# A nanobody against a Bet v I/major latex protein domain from Marchantiales

The target was a Bet v I/Major latex protein domain-containing protein from Marchantiales, possibly one domain of it, and the binder was a nanobody.

Target sequence: MPVFTHEMELGISGARYWASVKDHTAVFPKILPEEIASMRFIQGAGELGSVRITKFGPAPEGSYVKEKLVGLQPQKLCVTWAEIEGGHLTQGFSKWIFASQVVAIDDTKCKLKFTIEYDGGDLDNNEGFIDETKEMLTRSFRLLEQYLKQNQAQVTATA

Starting nanobody sequence: EVQLVESGGGLVQPGGSLRLSCAASGRLSSIARYGWFRQAPGKGRELVASISARSGKTYYPDSVEGRFTISRDNAKRMVYLQMNSLRAEDTAVYYCAARPLFGGGLEYYYWGQGTQVTVSS

Predicted starting complex, target first:
Amino acid sequence: MPVFTHEMELGISGARYWASVKDHTAVFPKILPEEIASMRFIQGAGELGSVRITKFGPAPEGSYVKEKLVGLQPQKLCVTWAEIEGGHLTQGFSKWIFASQVVAIDDTKCKLKFTIEYDGGDLDNNEGFIDETKEMLTRSFRLLEQYLKQNQAQVTATA
Amino acid sequence: EVQLVESGGGLVQPGGSLRLSCAASGRLSSIARYGWFRQAPGKGRELVASISARSGKTYYPDSVEGRFTISRDNAKRMVYLQMNSLRAEDTAVYYCAARPLFGGGLEYYYWGQGTQVTVSS
Repeated sequence: MPVFTHEMELGISGARYWASVKDHTAVFPKILPEEIASMRFIQGAGELGSVRITKFGPAPEGSYVKEKLVGLQPQKLCVTWAEIEGGHLTQGFSKWIFASQVVAIDDTKCKLKFTIEYDGGDLDNNEGFIDETKEMLTRSFRLLEQYLKQNQAQVTATA
Repeated sequence: EVQLVESGGGLVQPGGSLRLSCAASGRLSSIARYGWFRQAPGKGRELVASISARSGKTYYPDSVEGRFTISRDNAKRMVYLQMNSLRAEDTAVYYCAARPLFGGGLEYYYWGQGTQVTVSS
């Protein structure tokens, strides 16, 4: 199975980051308001098997992705989302699975390890997708880091 | 919003050269990649070159490798396609396109209106 990985270091503790994971669906539209028009659960509320839909903007009218939470492993600090409709599946991919894992470095730092498992793809029209995905992840999660540093009291305790 | 406007198309003899230009405007920081596509009558749209907006890394399909070169001028917000050693089968409408960093599942979302290239003796 084709797979690639990406890593980035955050200036927040692993515990702080992990506590925020339950809120990511609500937070991402706030930190990427021009890129994400909305993001919400359409099944469940964040437990294993939950489904969320992301609507992009100002992307092509109707651009969206539905993702299912297929892995939730608190002991490994890992979450896994599989695309089930839209997104990469409209571009010749038959599989697109995103996992993130938190690795503590110390009380003030952690490392995020992203793993993308995929299959298929129209390489003539999807050239450069690995580097572009890494760029998108870095930009998104750097903004998340900034949000978490600014909103220390707004990270809820339910994780 | 991103807008793309192509220019530079025309009639050229086989073996000749032509340079297409694409003027880009709007929120260009949201773009991951620019591409040139072509479409001959009765055929599907075909990518012929692309370039990363960030790194400048290029891609060419086998059908045009060695004859076409994509480039950018960030200061002028231009994307170019240099086409050399043109053949009759290169006759097509050429489109400038852009792929956003977010959304669209890696789809080229923004498109120009196209410029005609005709290669004939």

The site combined a helical stretch of the target (F129, E132, E135, M136, R139) with neighbouring loops (L32, E34, E35, P60, Q91, F93, E127), helical H88 and the strand residue F56. At the start, binder R27, R33 and R99 formed salt bridges with its glutamates, while L101, F102 and L106 of the binder's CDR3 loop covered its nonpolar side chains.

All structures and changes in binding described here were predicted, not measured. Residues are numbered sequentially along each chain rather than by an antibody scheme. Every substitution was made in the binder, and each mutant was built from and compared with the best design so far, the incumbent.

## 1. R54P and Y109L

Carrying R54P and Y109L, the binder was predicted to bind about as well as the incumbent, which stayed. In CDR2, R54 had rested against target E135; proline only grazed E135 and D131. In CDR3, Y109 had covered target A59 and P60, whereas leucine found no steady partner. Some contacts with target E127 also lapsed. The tie suggested that neither original side chain was essential.

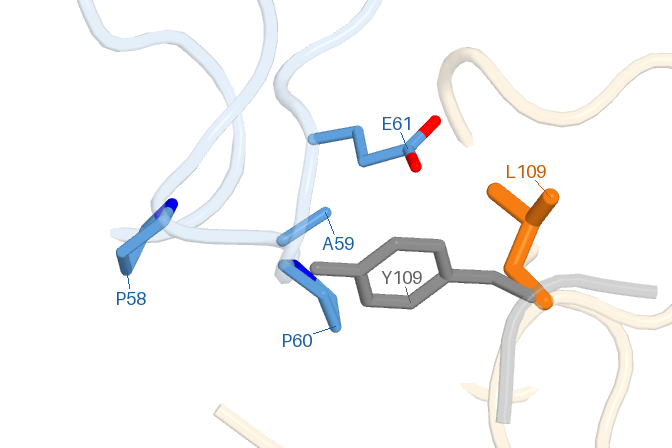
Y109L beside target P58, A59, P60 and E61, with the old side chain gray, the new one orange and target residues blue. The close-ups each come from a single predicted structure, whose polar contacts are dashed; the description keeps to bonds found in a majority of the models.

## 2. E107S and Y108H

The E107S and Y108H changes greatly hurt predicted binding and were discarded. Binder E107 had only brushed target Q91, but Y108 had hydrogen-bonded to target E127. Histidine is shorter than tyrosine and might not span that gap. The mutant could not be placed reliably, however, and neither substitution could be singled out.

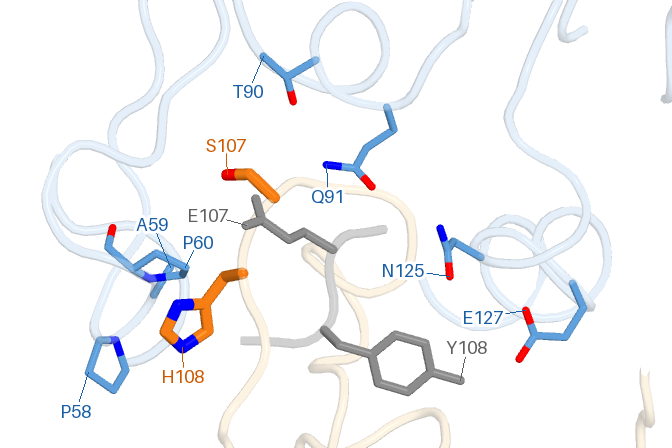
Y108H and E107S laid onto the earlier design's pose, near target P60, Q91 and E127.

## 3. R33K

Against the incumbent, R33K was predicted to make a poorer binder, and it was dropped. R33, in CDR1, had lain against target E127 and formed a salt bridge with E132; the lysine mutant's position was uncertain. Since lysine keeps the positive charge, the loss suggested that arginine's reach or its flat, hydrogen-bonding guanidinium group also mattered.

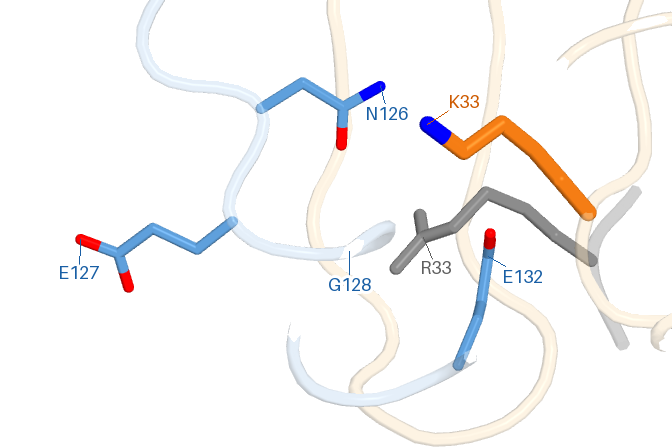
R33K near target N126, E127, G128 and E132.

## 4. F102M and Y108S

The F102M and Y108S mutant showed a large loss in computed affinity and was rejected. Binder F102 had nestled among target L32, E35, M136 and R139. Methionine is nonpolar but lacks a broad, rigid ring, and serine is much too short to replace the tyrosine that bonded to target E127. With no dependable model of the complex, either could have been responsible.

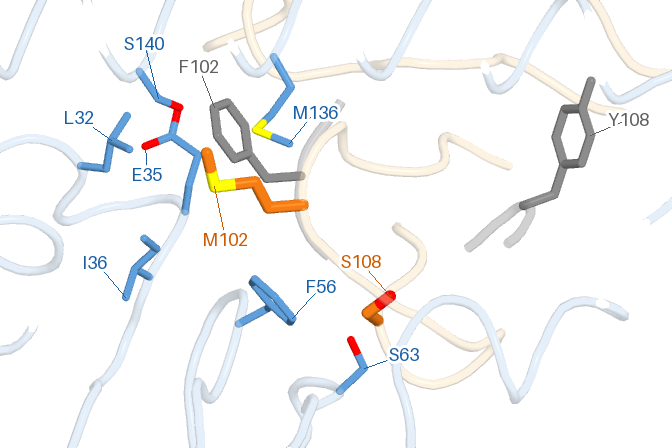
F102M and Y108S, with target L32, E35, F56 and M136.

## 5. L106P and Y109Q

With L106P and Y109Q, the advantage in predicted binding went to the mutant, which became the incumbent. Binder L106 had touched target H88, F93 and F129; proline kept both phenylalanines and exchanged H88 for N126. Q109 retained target P60 but not A59. The backbones of binder G104 and E107 gained hydrogen bonds to target H88 and Q91, respectively, while R27 lost its salt bridge to target E34.

Proline may have held CDR3 in a shape that presented its backbone well, although its contribution was not separated from glutamine's.

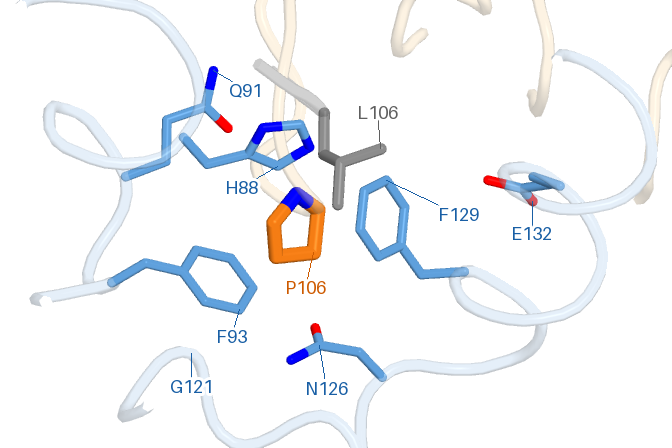
L106P among target H88, Q91, F93, N126 and F129.

## 6. S29Q and R99H

Carrying S29Q and R99H, the binder was expected to bind far worse, so the incumbent stood. Binder S29 had hydrogen-bonded to target E34, and R99 had linked the backbone of target E127 with the carboxylate of E132. Histidine, shorter and mostly neutral, would struggle to maintain that salt bridge. The mutant's contacts were unresolved, and the bulkier Q29 may also have contributed.

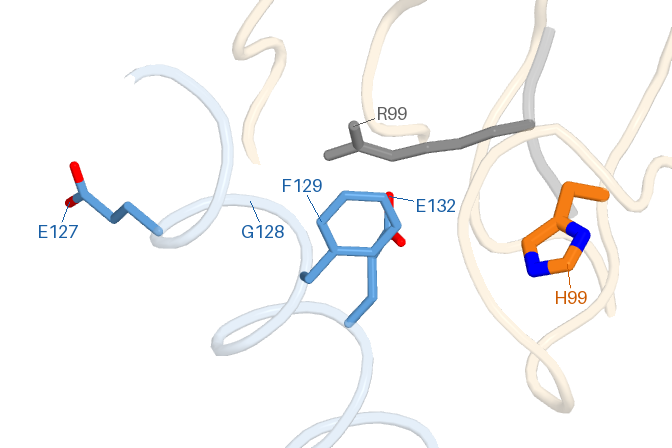
R99H near target E127, G128, F129 and E132.

## 7. R27F and R33S

The R27F and R33S changes severely weakened modelled binding and were not kept. In the incumbent, R27 leaned on target P58, while R33 hydrogen-bonded to the backbone of target E127 and paired with E132. No trustworthy arrangement emerged for the mutant. Removing positive charges from an acidic surface was a plausible cause, particularly given the earlier sensitivity of position 33.

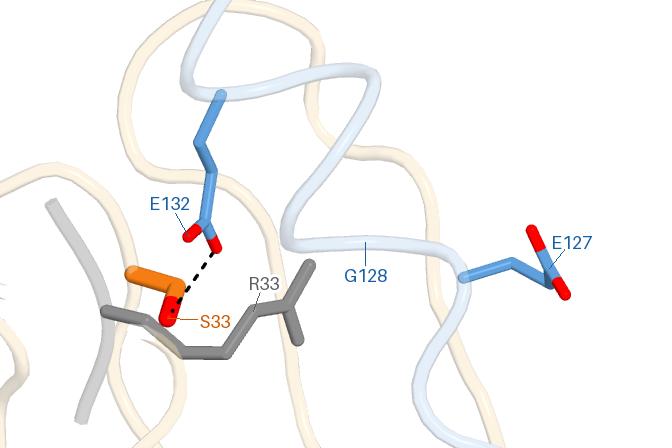
R33S beside target E127, G128 and E132.

## 8. R33G

Relative to the incumbent, R33G was predicted to leave a far poorer binder, and arginine was retained. Glycine offered no side chain to reach target E127 or E132, and the binder's placement became uncertain. This lone substitution, together with R33K, pointed to a need for both the charge and the shape of arginine, though glycine might also have loosened CDR1.

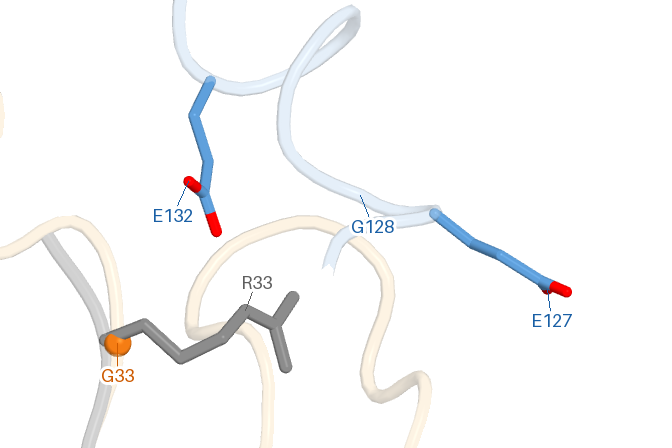
R33G beside target E127, G128 and E132.

## 9. F102N and Y108H

For F102N with Y108H, computed affinity fell steeply, and the mutant was set aside. Binder F102 had been lying against target L32, E35, F56 and M136, a largely nonpolar patch ill suited to a small amide. Y108H again put the hydrogen bond to target E127 at risk. The complex was too uncertain to interpret, and because position 108 changed whenever 102 did, their effects remained entangled.

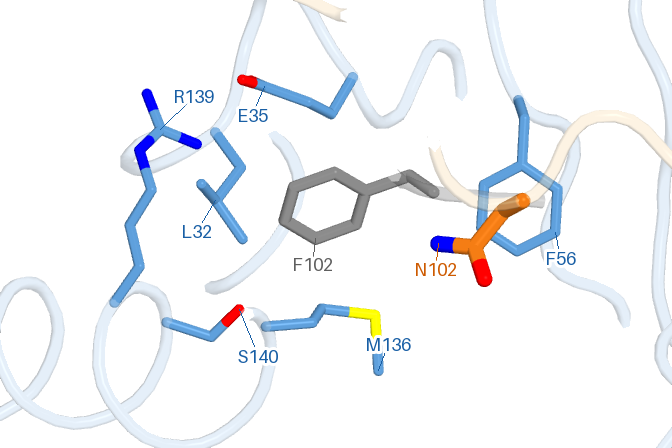
F102N among target L32, E35, F56, M136 and R139.

## 10. G104P

Between G104P and the incumbent, predicted binding favored the mutant, which took over. Glycine had offered a backbone hydrogen bond to target H88. Proline kept it, added a bond to the H88 backbone and settled against target G87. Elsewhere, binder R27 recovered its salt bridge with target E34 and L101 reached target E132, while G103 lost a backbone bond to target S63.

The gain belonged to this substitution alone. Proline probably restricted a flexible stretch of CDR3 to a suitable shape while supplying a little nonpolar surface.

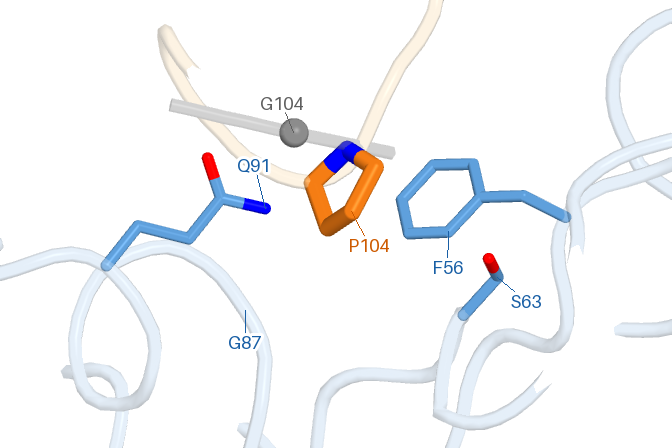
G104P near target F56, S63, G87 and Q91.

## 11. L101Y and P106K

Carrying L101Y and P106K, the binder was modelled as binding far more weakly, and neither was adopted. Binder L101 had lain along target E132, E135, M136 and R139, and P106 against Q91, F93, N126 and F129. Tyrosine might have crowded the helix, while lysine brought charge and flexibility to an aromatic patch. Without a credible placement, both explanations remained conjecture.

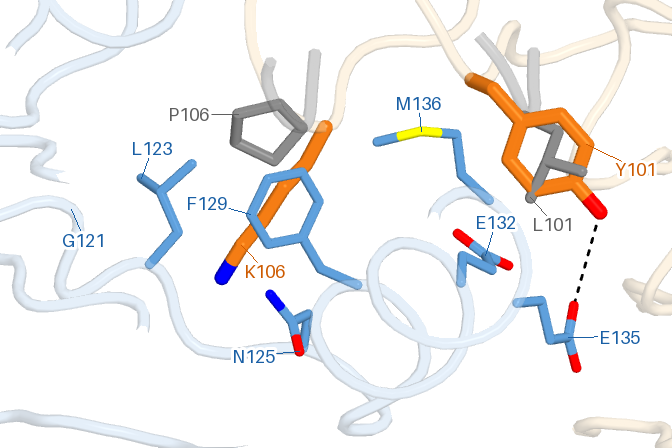
P106K and L101Y, with target F129, E132, E135 and M136.

## 12. R54S and G103I

The R54S and G103I changes helped predicted binding, and this mutant became the incumbent. Binder R54 had formed a salt bridge with target E135 but stood close to the like charge of R139; serine hydrogen-bonded to E135 without that repulsion. G103 had scarcely met target F56, whereas isoleucine packed against its ring. The backbone of binder S29 gained a bond to target R139, and P104 traded its bond with the target H88 backbone for packing against that residue.

Relieved repulsion and added nonpolar contact were both reasonable explanations, but neither was isolated.

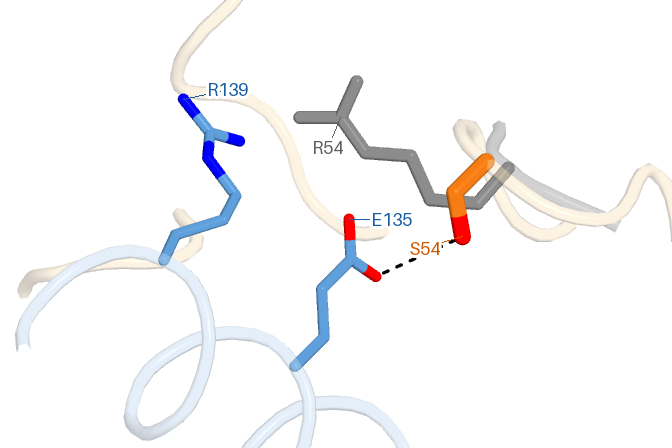
R54S beside target E135 and R139.

## 13. S29E and R99S

Against the incumbent, S29E with R99S was predicted to give a much poorer binder and was discarded. Binder S29 had met target R139 through its backbone, and R99 had formed a salt bridge with target E132. The mutant's contacts could not be established, but it added negative charge and removed positive charge opposite a glutamate-rich surface. As in mutant 6, positions 29 and 99 changed together, so the blame could not be divided.

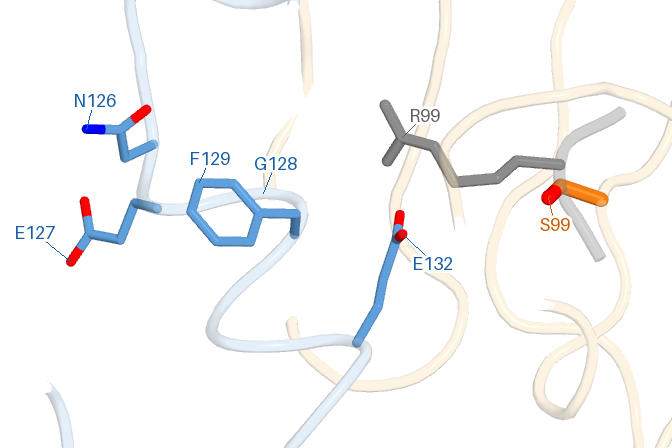
R99S near target N126, E127, F129 and E132.

## 14. A32R and L101H

The mutant with A32R and L101H suffered a large drop in computed affinity and was rejected. Binder A32 had sat against target E132, with L101 alongside on the same helix. Arginine might have complemented the glutamate, yet possibly lacked room where alanine had fitted, and histidine was a more polar partner than leucine for target M136. The prediction was too unsettled to distinguish these ideas.

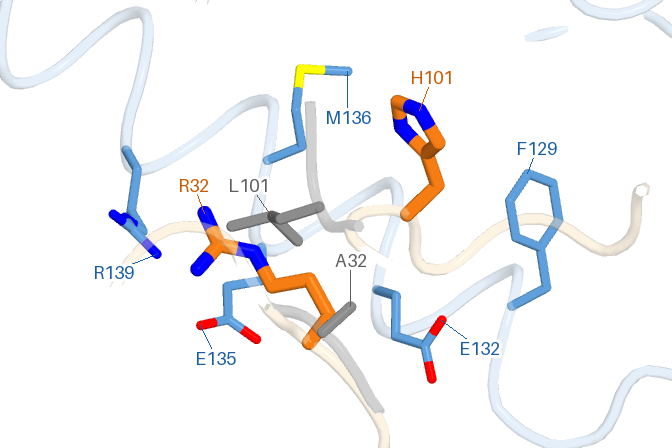
L101H and A32R laid onto the earlier design's pose, near target E132, E135, M136 and R139.

## 15. R33Q and P104T

With R33Q and P104T, predicted binding strongly favored the incumbent, which remained. Neutral glutamine could not reproduce the salt bridge from binder R33 to target E132. Threonine removed the ring of P104, which had come to rest against target F56, G87 and H88, its backbone bonded to Q91. The mutant had no well-defined position, and earlier single substitutions made both changes plausible causes.

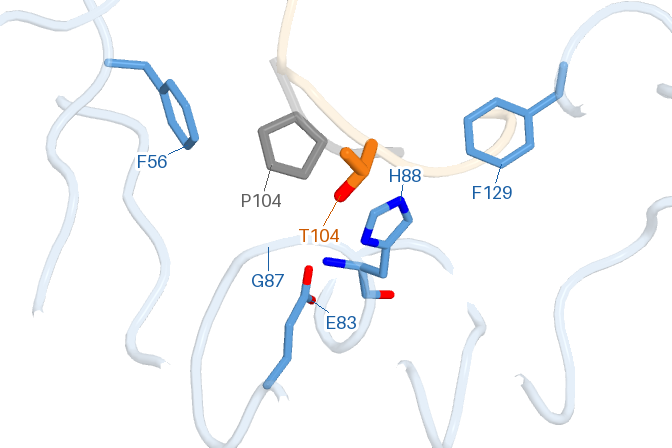
P104T near target F56, G87, H88 and F129.

## 16. P106M and Y110V

Carrying P106M and Y110V, the binder was predicted to bind far worse and was not taken forward. Methionine preserved proline's contacts with target F93 and F129, exchanged N126 for D122, and made a backbone bond to Q91. Binder Y110 had only skimmed target A59, and valine made no lasting contact. Binder K57 gained a salt bridge to target D131, but R27, S54 and Y59 lost contacts with target E34, E135 and E127, respectively.

The local contacts did not explain so large a loss. The distant changes hinted that CDR3, or the whole binder, had shifted.

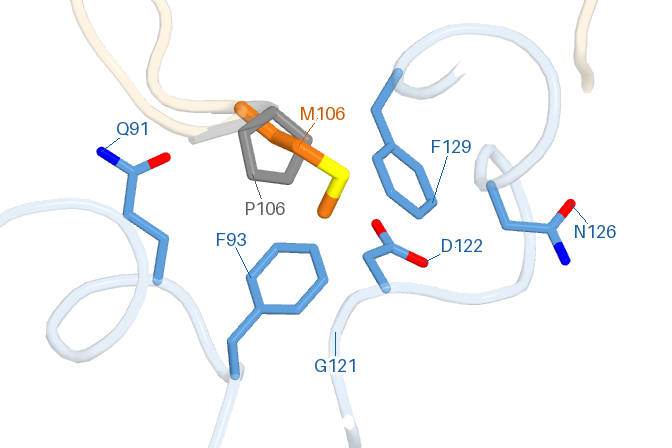
P106M among target Q91, F93, D122, N126 and F129.

## 17. P104G and P106L

The P104G and P106L changes sharply reduced predicted binding, and the incumbent was kept. They restored the starting residues in place of the prolines that met target F56, G87 and H88, and Q91, F93, N126 and F129. The mutant could no longer be positioned with confidence, despite retaining S54, I103 and Q109. This supported the inference that the prolines, taken together, shaped CDR3 for the site.

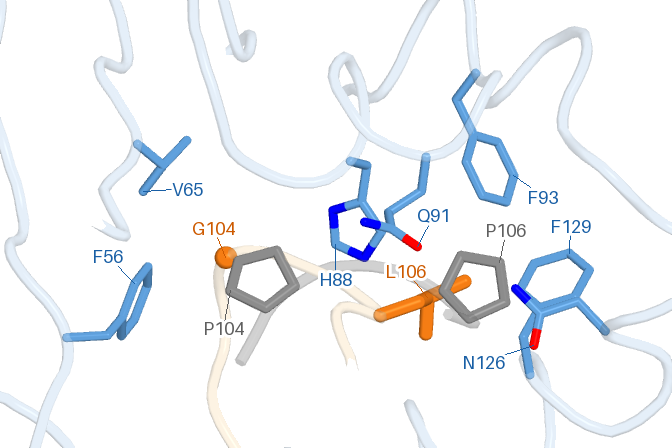
P106L and P104G, with target F56, H88, Q91, F93 and F129.

## The final design

The best design was mutant 12, which carried R54S, G103I, G104P, L106P and Y109Q. It was predicted to bind far better than the starting nanobody, with a confidently modelled interface.

Final sequence: EVQLVESGGGLVQPGGSLRLSCAASGRLSSIARYGWFRQAPGKGRELVASISASSGKTYYPDSVEGRFTISRDNAKRMVYLQMNSLRAEDTAVYYCAARPLFIPGPEYQYWGQGTQVTVSS

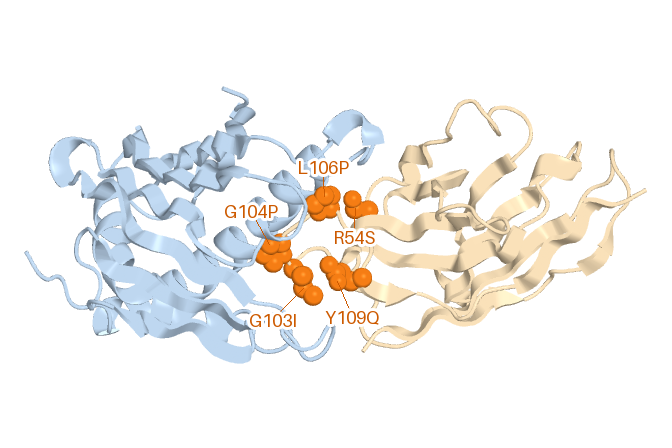
The whole final complex, with the target pale blue, the binder pale orange and the side chains that differ from the start as orange spheres.

## What the target wanted from a binder

The predictions favored arginines opposite the target's E127 and E132. Binder R33 had the clearest support, since even lysine fell short; the evidence for R99 came only from paired substitutions. Nearby, designs fared best with a small residue at 32 and tyrosine at 108.

They also favored a nonpolar, conformationally restricted CDR3: L101 along the target helix, F102 between target L32 and M136, I103 against F56, P104 beside G87 and H88, and P106 against F93 and F129. Of these, only the benefit of P104 was shown by a single substitution. Positions 54 and 109 appeared more tolerant, and the favored design had small, neutral serine near target E135 and R139, and glutamine against P60.

The changes to avoid, on these predictions, were removing the arginines that paired with target E132, putting polar or charged groups on the nonpolar face of CDR3, and replacing its prolines with more flexible residues, even ones able to touch the same partners.